Side-chain substitutions in an antibody Fv directed against the toxin RelE

The site on the addiction module toxin RelE from Sphingobacteriales posed a mixed chemical problem. Its strands, helices and loops placed hydrophobic side chains beside charged groups and exposed backbone, so a binder had to cover nonpolar surface without stranding polar atoms. All structures and binding outcomes described here were computed, not measured.

Target sequence: MHLEFLITEPFDNDMKSLLPVLQKRIKKTINSISGSLLNGKDKFTGRASMPHSFNLKDGLTSSLYLVEVGEGKKMIVAVDDDPIFDKLSLTLFRLVDNEKGDSVYKEIGQRLYKNQGLLK

Starting Fv: VH: QVQLVQSGSELKKPGASVRISCKASGYNVRNTSLNWVRQAPGQGLEWMGWIYFYLEQITYAQAFTGRFVFSLDTSVNTAYLQINSLEAGDTAVYYCARSIKRQRGALDYWGQGTLVTVSS VL: QSALTQPPSASGSPGQSVTISCTGTSSDVGRRNTISWYQQHPGSAPKLIIYEVSKRPSGVPDRFSGSKSGNTASLTVSGLQAEDEADYYCSSPGGINTMVFGGGTKLTVL

Predicted starting complex, target first:
């Protein structure tokens, strides 16, 4: 099982807007909490939530999480299992202030699933 | 143009340390890793491990989990391999090589190699 | 424990085809589509010639082809030319977040 990250340009822009010391702390936290996905324990060591549900086709459920990463920040991340290549892929969409987490999560999920043709 | 430029050859005595650099240029490192590969004289390739640029996540091959230390300076897109307590058996060419998600971990660009010679 | 077995040598005459094998286990070569092949001339860094079992990077001639059957990946070099004389290595995923190389095959053009 491999853990792979896809860092999106919006996420990178969000990260670059922070002081270097904060960037370093948040990256350390992301590394630390992502390891839990390989061990089958609580996702992101209990820091993950799904604050909005999406009405998806064919009984599909969302793979999009809102994850606390410290320093008053949350990230929006999709977790996708690829058993053909024995990997777990994490797509990091945004890094936002705690109070913006729910609204940005909803916006990202609506856009993501609309673009994939998955919304009912 | 993708380039991986390594530091020059090194001649060392047993017990010393060496630090090899690998500077990446000509591409966006955001979703890439650098791999370290050893080739002793007349021998095959040995994968030593990799470091993911963005999150600085490190994986060592089991045989290299002691005296070998990977690090990054992200301000200049440079990876480092430090070998501590050098032994005669560490005499080899050391390569850095890039991997990207799209090619599923294939090593598509290689540095020119750095010869480390350990002699008593 | 994942050792990839390659023959230590292979040879052929100009214009012939040569196939180099890379044998692993069902948990590496058999399960995965992440087999790669590298060519290395003396004094030079390795060069990627095949990835994902059978895909060629841009600039690699189509006389290099790759395939897989069961636990064995194969590199075929057709229309053999003098410059094909080199060492060839396969690679596969190992354990978690790791990879391994085969032992290498020295291809001689007679």
């Amino acid at each position: 099982m491999h853990l792979e990250f896809l860092i999106t340009e919006p996420f990178d822009n969000d990260m670059k807007s922070l002081l270097p010391v904060l960037q370093k702390r948040i990256k350390k936290t992301i590394n630390s909490i992502s390891g839990s996905l390989l061990n089958g324990k609580d996702k992101f060591t209990g820091r993950a939530s799904m604050p909005h549900s999406f009405n998806l086709k064919d009984g599909l459920t969302s793979s999009l999480y809102l994850v606390e990463v410290g320093e008053g920040k949350k990230m929006i991340v999709a977790v996708d299992d690829d058993p053909i290549f024995d990997k777990l892929s994490l797509t990091l969409f945004r890094l936002v202030d705690n109070e913006k987490g729910d609204s940005v999560y909803k916006e990202i999920g609506q856009r993501l699933y609309k673009n994939q043709g998955l919304l009912k | 143009q993708v380039q991986l430029v390594q530091s020059g050859s090194e001649l060392k005595k047993p017990g010393a340390s060496v630090r090899i650099s690998c500077k990446a240029s000509g591409y966006n490192v955001r979703n890439t890793s650098l791999n370290w590969v050893r080739q002793a004289p007349g021998q095959g390739l040995e994968w030593m491990g990799w470091i993911y640029f963005y999150l600085e996540q490190i994986t060592y091959a089991q045989a290299f989990t002691g005296r070998f230390v990977f690090s990054l300076d992200t301000s200049v897109n440079t990876a480092y391999l430090q070998i501590n307590s050098l032994e005669a058996g560490d005499t080899a060419v050391y390569y850095c090589a890039r991997s990207i998600k799209r090619q599923r971990g294939a090593l598509d660009y290689w540095g020119q190699g750095t010869l480390v010679t350990v002699s008593s | 424990q994942s050792a990839l077995t390659q023959p230590p040598s292979a040879s052929g005459s100009p214009g012939q085809s040569v196939t180099i094998s890379c044998t692993g286990t069902s948990s590496d070569v058999g399960r995965r589509n992440t087999i790669s092949w590298y060519q290395q001339h003396p004094g030079s860094a390795p060069k990627l010639i095949i990835y994902e079992v059978s895909k060629r990077p841009s600039g690699v001639p189509d006389r290099f082809s790759g395939s897989k059957s069961g636990n064995t990946a194969s590199l075929t070099v057709s229309g053999l030319q003098a410059e094909d004389e080199a060492d060839y290595y396969c690679s596969s995923p190992g354990g978690i977040n790791t990879m391994v190389f085969g032992g290498g095959t020295k291809l001689t053009v007679l």

HC and LC denote the binder's heavy and light chains, each numbered sequentially. Every variant was compared with the template, the best design up to that point.

(1) The first variant was HC R30G+L55D+Q57I. HC Arg30 had formed a salt bridge with target Asp12 and a hydrogen bond to the Ile7 backbone. HC Leu55 had packed against target Phe5, Lys27 and Ile30, while HC Gln57 grazed Phe5 and Asn31. Taken together, the substitutions appeared to strongly disfavor predicted binding and were discarded. No reliable pose emerged. Losing the salt bridge or placing a carboxylate against hydrophobic surface could have been responsible, but the effects were not separable.

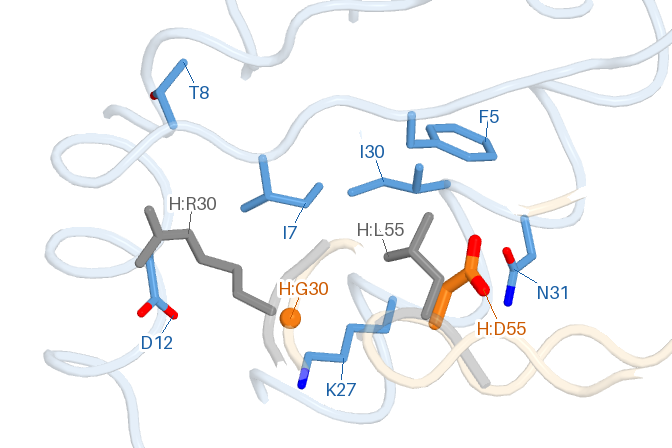
HC R30G+L55D on the template's pose near target Phe5, Ile7, Asp12 and Ile30, with old side chains gray, new ones orange and target residues blue. Throughout, dashed lines are the polar contacts of just the one model drawn; the description keeps to bonds found in a majority of the models.

(2) In HC Y54W+L55S+R104W, Leu55 was replaced along with Tyr54, which had hydrogen-bonded to target Asp12 and packed against Ile7, Phe11 and Lys27. HC Arg104 had paired with target Asp82 and touched Phe85. Predicted binding deteriorated sharply, and the template stood. HC Trp54 kept the Asp12 bond and reached target Met15, but HC Ser55 lost the leucine's packing, and HC Trp104 traded the salt bridge for contact with target His2. Either loss may have mattered.

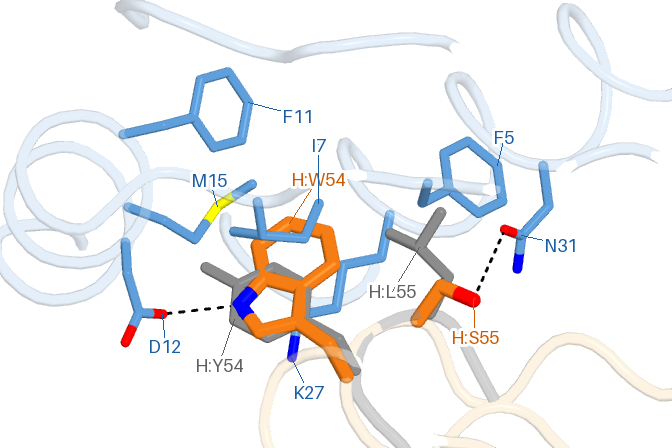
HC Y54W+L55S with target Phe5, Ile7, Phe11, Asp12, Met15 and Lys27.

(3) LC G30R altered a CDR-L1 glycine that had no stable target contact. It was predicted to be favorable for binding and entered the template. The arginine packed against target Pro83 and Ile84 and formed a salt bridge with Asp86, while LC Asn33 gained a hydrogen bond to the Ile84 backbone. Reaching this acidic loop with a long cationic side chain apparently outweighed the new proximity of LC Asp28 to the same target aspartate.

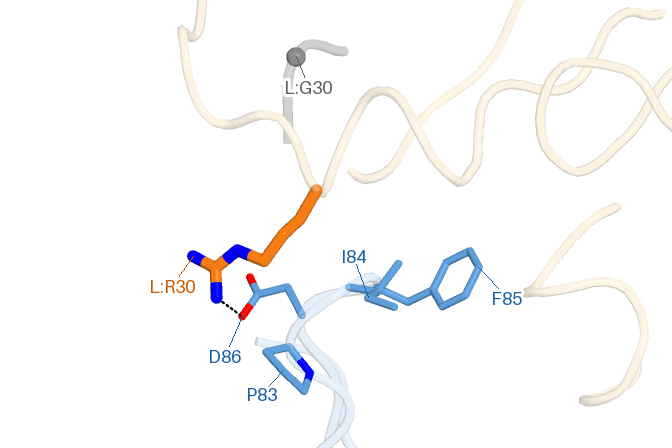
LC G30R with target Pro83, Ile84, Phe85 and Asp86, the earlier binder laid onto the new pose.

(4) HC L55A shortened the CDR-H2 leucine lying against target Phe5, Lys27 and Ile30. Following this substitution, the modelled complex showed severely impaired binding, and leucine was retained. The variant could not be placed with confidence. A methyl group was probably too small to fill the hydrophobic space between the target's strand and helix.

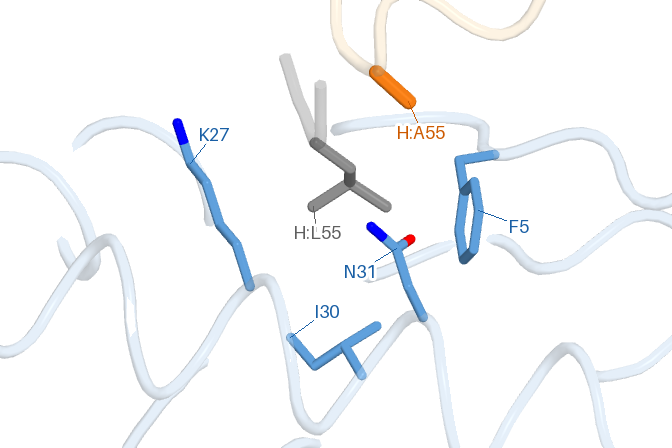
HC L55A with target Phe5, Lys27, Ile30 and Asn31.

(5) LC I96Y replaced a CDR-L3 isoleucine that had packed against target Leu38. Taken on its own, it appeared to be binding-neutral in the prediction and was not adopted. The tyrosine only brushed target Met1 and His2, and LC Asn97 gained a backbone hydrogen bond to His2. The isoleucine's contact therefore seemed either minor or readily compensated.

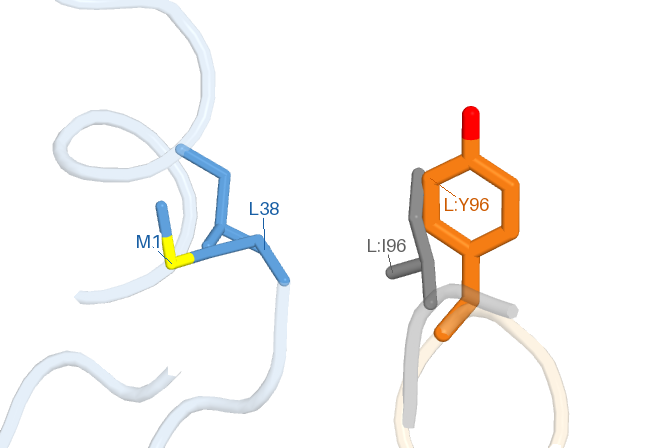
LC I96Y with target Met1 and Leu38.

(6) HC Y54F removed the hydroxyl from the tyrosine that had hydrogen-bonded to target Asp12 and packed against Ile7 and Lys27. Computed binding deteriorated greatly, so tyrosine stayed. The phenylalanine still packed against target Ile7 and Asp12 and also touched Phe11 and Met15, but the hydrogen bond to Asp12 was gone. Covering a carboxylate without supplying a donor was the likely cost.

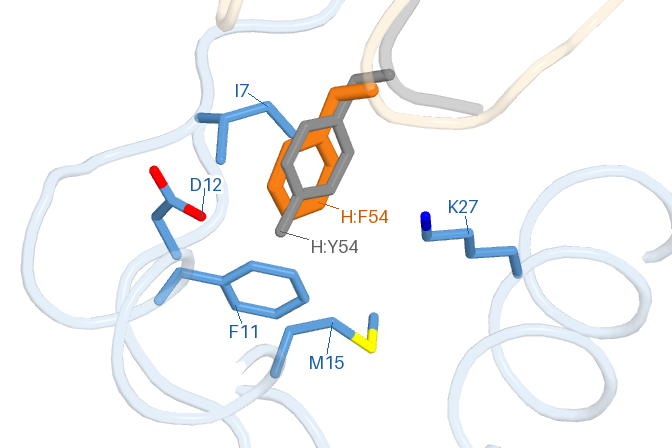
HC Y54F with target Ile7, Phe11, Asp12, Met15 and Lys27.

(7) HC Y54T+R104P was combined with LC G95L. Of the original residues, only HC Tyr54 had steadily engaged the target in this template, at Ile7, Asp12 and Lys27. The combination was predicted to be highly unfavorable and was dropped. It gave no dependable pose. Threonine was probably too short to reproduce the tyrosine's contacts, although the other substitutions might also have distorted the CDR3 loops.

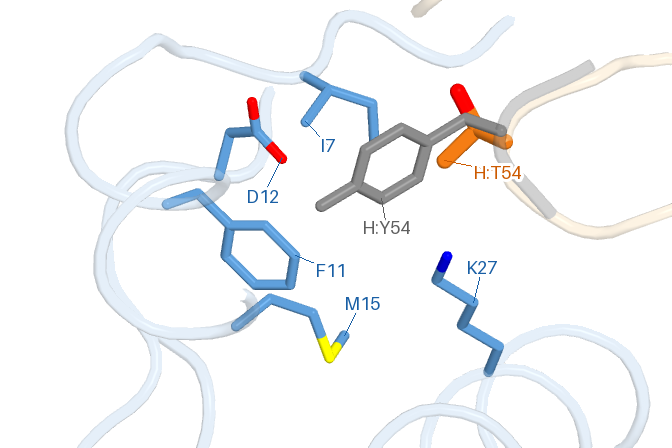
HC Y54T on the template's pose near target Ile7, Phe11, Asp12, Met15 and Lys27.

(8) HC G105F introduced a ring at a CDR-H3 position that had lacked any persistent target contact. The resulting complex showed improved predicted binding and became the template. The phenylalanine packed against target His2, suggesting that it used previously vacant space beside the imidazole.

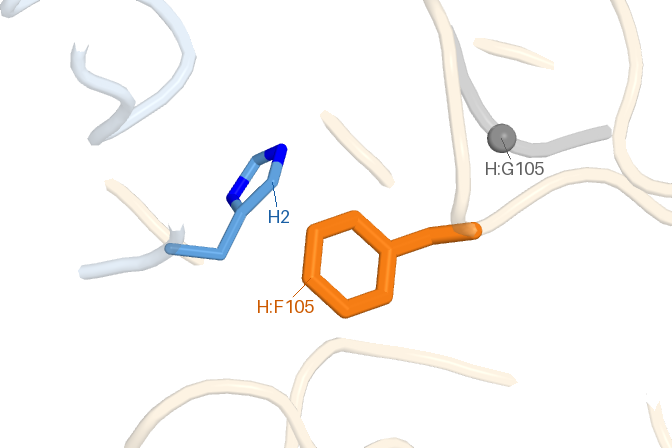
HC G105F with target His2.

(9) HC R30V+R104L was combined with LC N97F. HC Arg30 had hydrogen-bonded to the target Ile7 backbone and touched Glu9 and Asp12. HC Arg104 and LC Asn97 had both bonded to the target Leu3 backbone, with Asn97 also engaging Met1 and His2. Together, the substitutions appeared to strongly disfavor modelled binding and were rejected. HC Val30 touched only target Ile7, HC Leu104 skimmed Leu3 and Glu4, and LC Phe97 packed against Leu3 and Leu38. Nonpolar contacts apparently could not replace the lost hydrogen bonds, though no single substitution could be blamed.

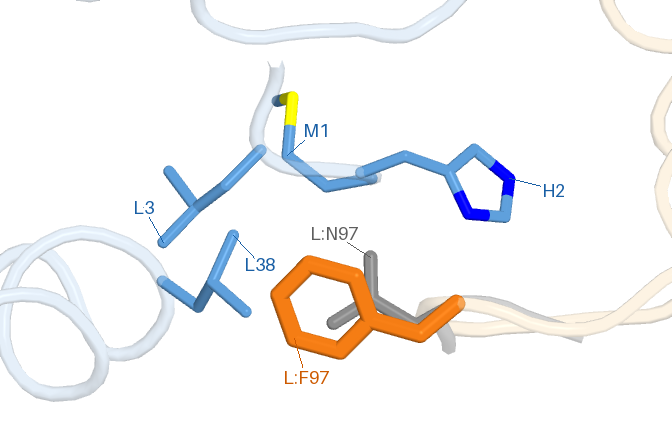
LC N97F with target Met1, His2, Leu3 and Leu38.

(10) HC L55P replaced the leucine that, besides packing against target Phe5, Lys27 and Ile30, had hydrogen-bonded through its backbone to Asn31. Predicted binding deteriorated steeply, leaving the template unchanged. No credible pose was obtained. Like alanine, proline lacked leucine's reach, and it may also have strained the loop.

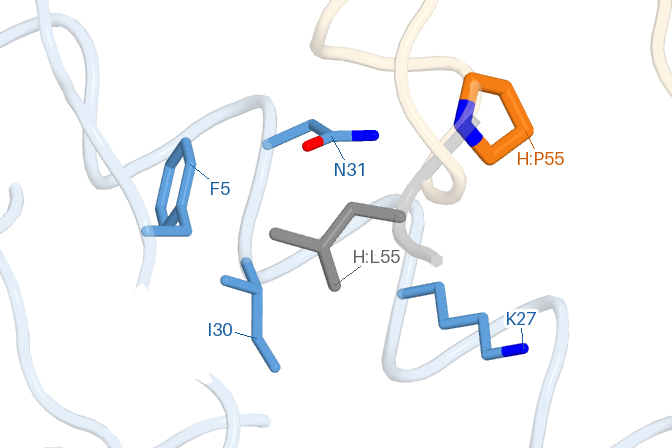
HC L55P with target Phe5, Lys27, Ile30 and Asn31.

(11) HC Q57F exchanged a CDR-H2 glutamine that had rested against target Asn31. It was computed to be neutral for binding and was not taken up. The ring packed against target Leu3, Phe5, Asn31, Ser34 and Gly35, and LC Asn97 gained contact with Leu38. The contacts did not explain why this broader packing brought no benefit.

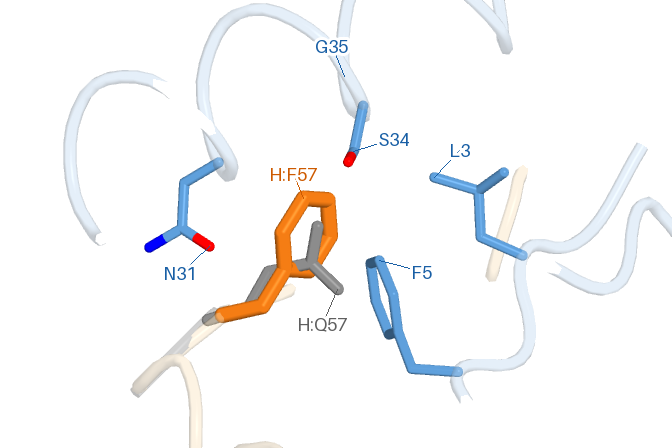
HC Q57F with target Leu3, Phe5, Asn31, Ser34 and Gly35.

(12) HC R30I+Q57F was combined with LC I35A. HC Arg30 had engaged target Ile7, Glu9 and Asp12, HC Gln57 had touched Asn31, and LC Ile35 had made no lasting target contact. Following these substitutions, the complex showed improved predicted binding, and all three were carried forward. HC Ile30 packed only against target Ile7, HC Phe57 repeated its contacts from variant 11, and LC Ala35 remained out of contact. HC Tyr52 also reached target Ile7, and LC Arg30 bonded to the Pro83 backbone. Since HC Q57F alone had been neutral, the gain presumably required one or both accompanying substitutions, perhaps through a subtle reseating of the loops.

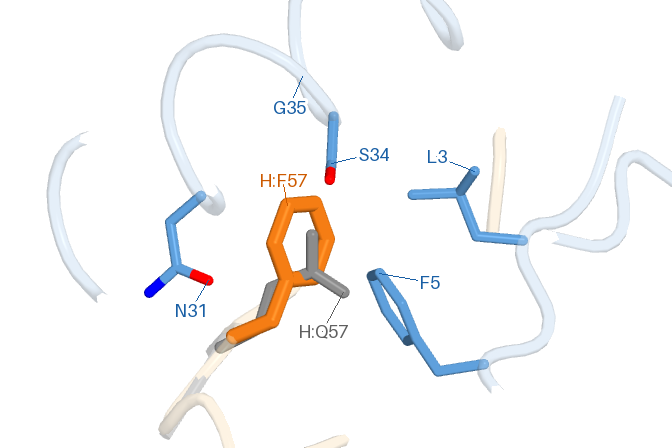
HC Q57F with target Leu3, Phe5, Asn31, Ser34 and Gly35.

(13) HC F57L removed the ring spanning target Leu3, Phe5, Asn31, Ser34 and Gly35. Taken on its own, it appeared to disfavor computed binding, and phenylalanine was kept. Leucine reached only target Phe5 and Asn31, and HC Tyr52 lost contact with Ile7. In this template, the ring's breadth seemed useful.

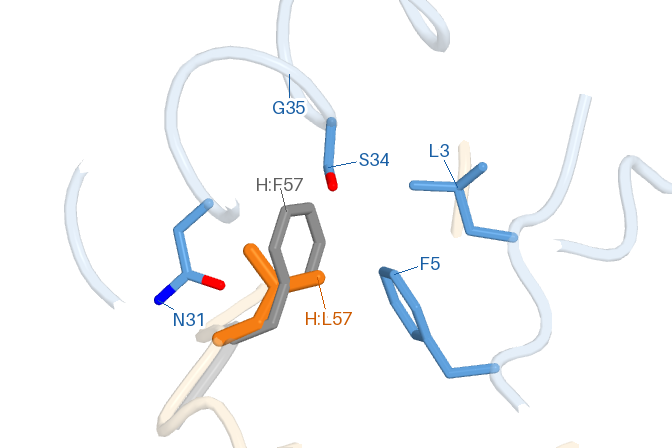
HC F57L with target Leu3, Phe5, Asn31, Ser34 and Gly35.

(14) LC N97L replaced the asparagine that had hydrogen-bonded to target Met1, His2 and Leu3 and packed against Leu38. Predicted binding deteriorated markedly, and the variant was set aside. Leucine kept a backbone bond to target His2 and packed against it, but lost the other contacts. HC Phe57 also parted from target Leu3 and Phe5, while HC Lys101 gained Glu4 and Leu6. The asparagine's amide, which leucine could not mimic, had probably anchored the target's N-terminal strand.

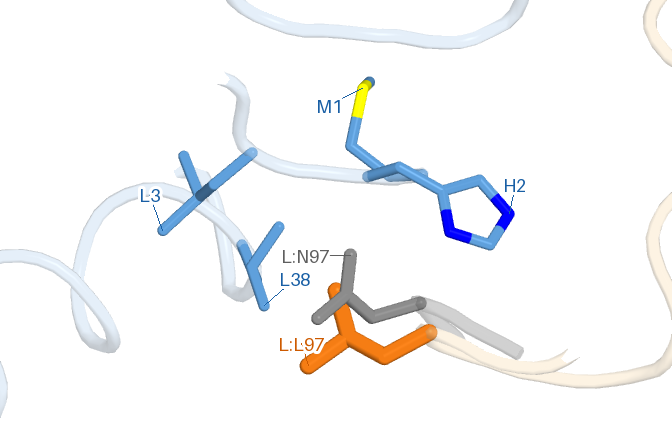
LC N97L with target Met1, His2, Leu3 and Leu38.

(15) HC F57I put a β-branched side chain in place of the ring lying across target Leu3, Phe5, Asn31, Ser34 and Gly35. It was predicted to be unfavorable and was not retained. Isoleucine touched only target Phe5 and Asn31. HC Tyr52 again lost target Ile7, and HC Leu55 lost its backbone bond to Asn31. As with leucine, hydrophobicity alone seemed insufficient to replace the ring.

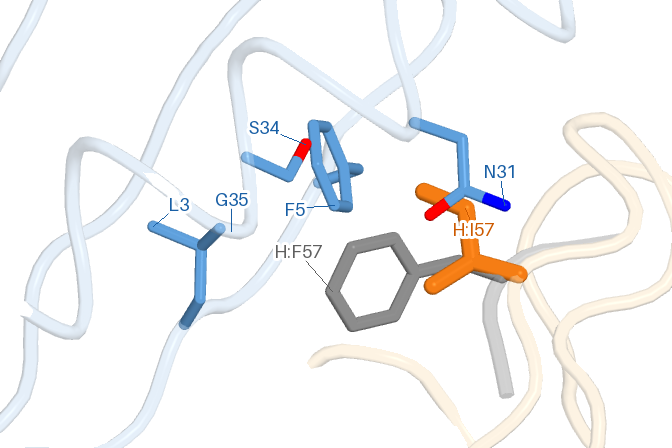
HC F57I with target Leu3, Phe5, Asn31, Ser34 and Gly35.

The best design overall was variant 12, carrying HC R30I+Q57F+G105F and LC G30R+I35A. Its interface was modelled with confidence, and its predicted binding was far better than that of the starting Fv.

Final Fv: VH: QVQLVQSGSELKKPGASVRISCKASGYNVINTSLNWVRQAPGQGLEWMGWIYFYLEFITYAQAFTGRFVFSLDTSVNTAYLQINSLEAGDTAVYYCARSIKRQRFALDYWGQGTLVTVSS VL: QSALTQPPSASGSPGQSVTISCTGTSSDVRRRNTASWYQQHPGSAPKLIIYEVSKRPSGVPDRFSGSKSGNTASLTVSGLQAEDEADYYCSSPGGINTMVFGGGTKLTVL

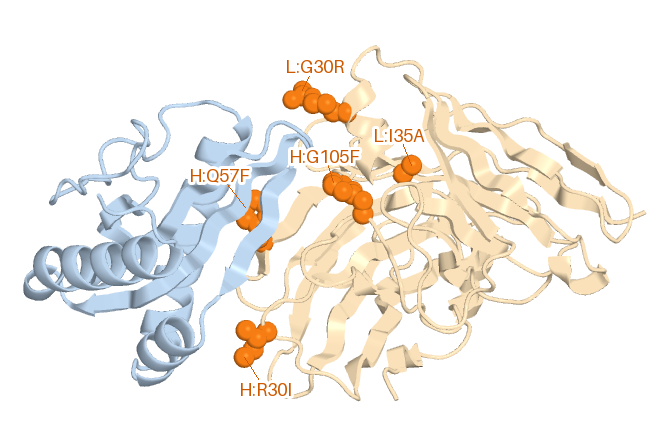
The final complex, with the target pale blue, the binder pale orange and side chains differing from the start as orange spheres.

For this target, the predictions favored a hydrophobic CDR-H2 core flanked by precisely placed polar groups. They favored leucine at HC 55 against target Phe5, Lys27 and Ile30, tyrosine at HC 54 donating to target Asp12, and asparagine at LC 97 bonding to the target's N-terminal backbone. Arginine at LC 30 beside target Asp86 and phenylalanine at HC 105 against target His2 each added predicted binding. At HC 57, phenylalanine was preferred to aliphatic residues in the final template, although it had earlier only matched glutamine. HC 30 could do without arginine in the final combination, and LC 96 tolerated tyrosine. The predictions argued against shrinking HC Leu55 or replacing it with proline, removing the hydrogen-bond donor from HC 54, and trading the amide of LC Asn97 for a hydrophobic side chain.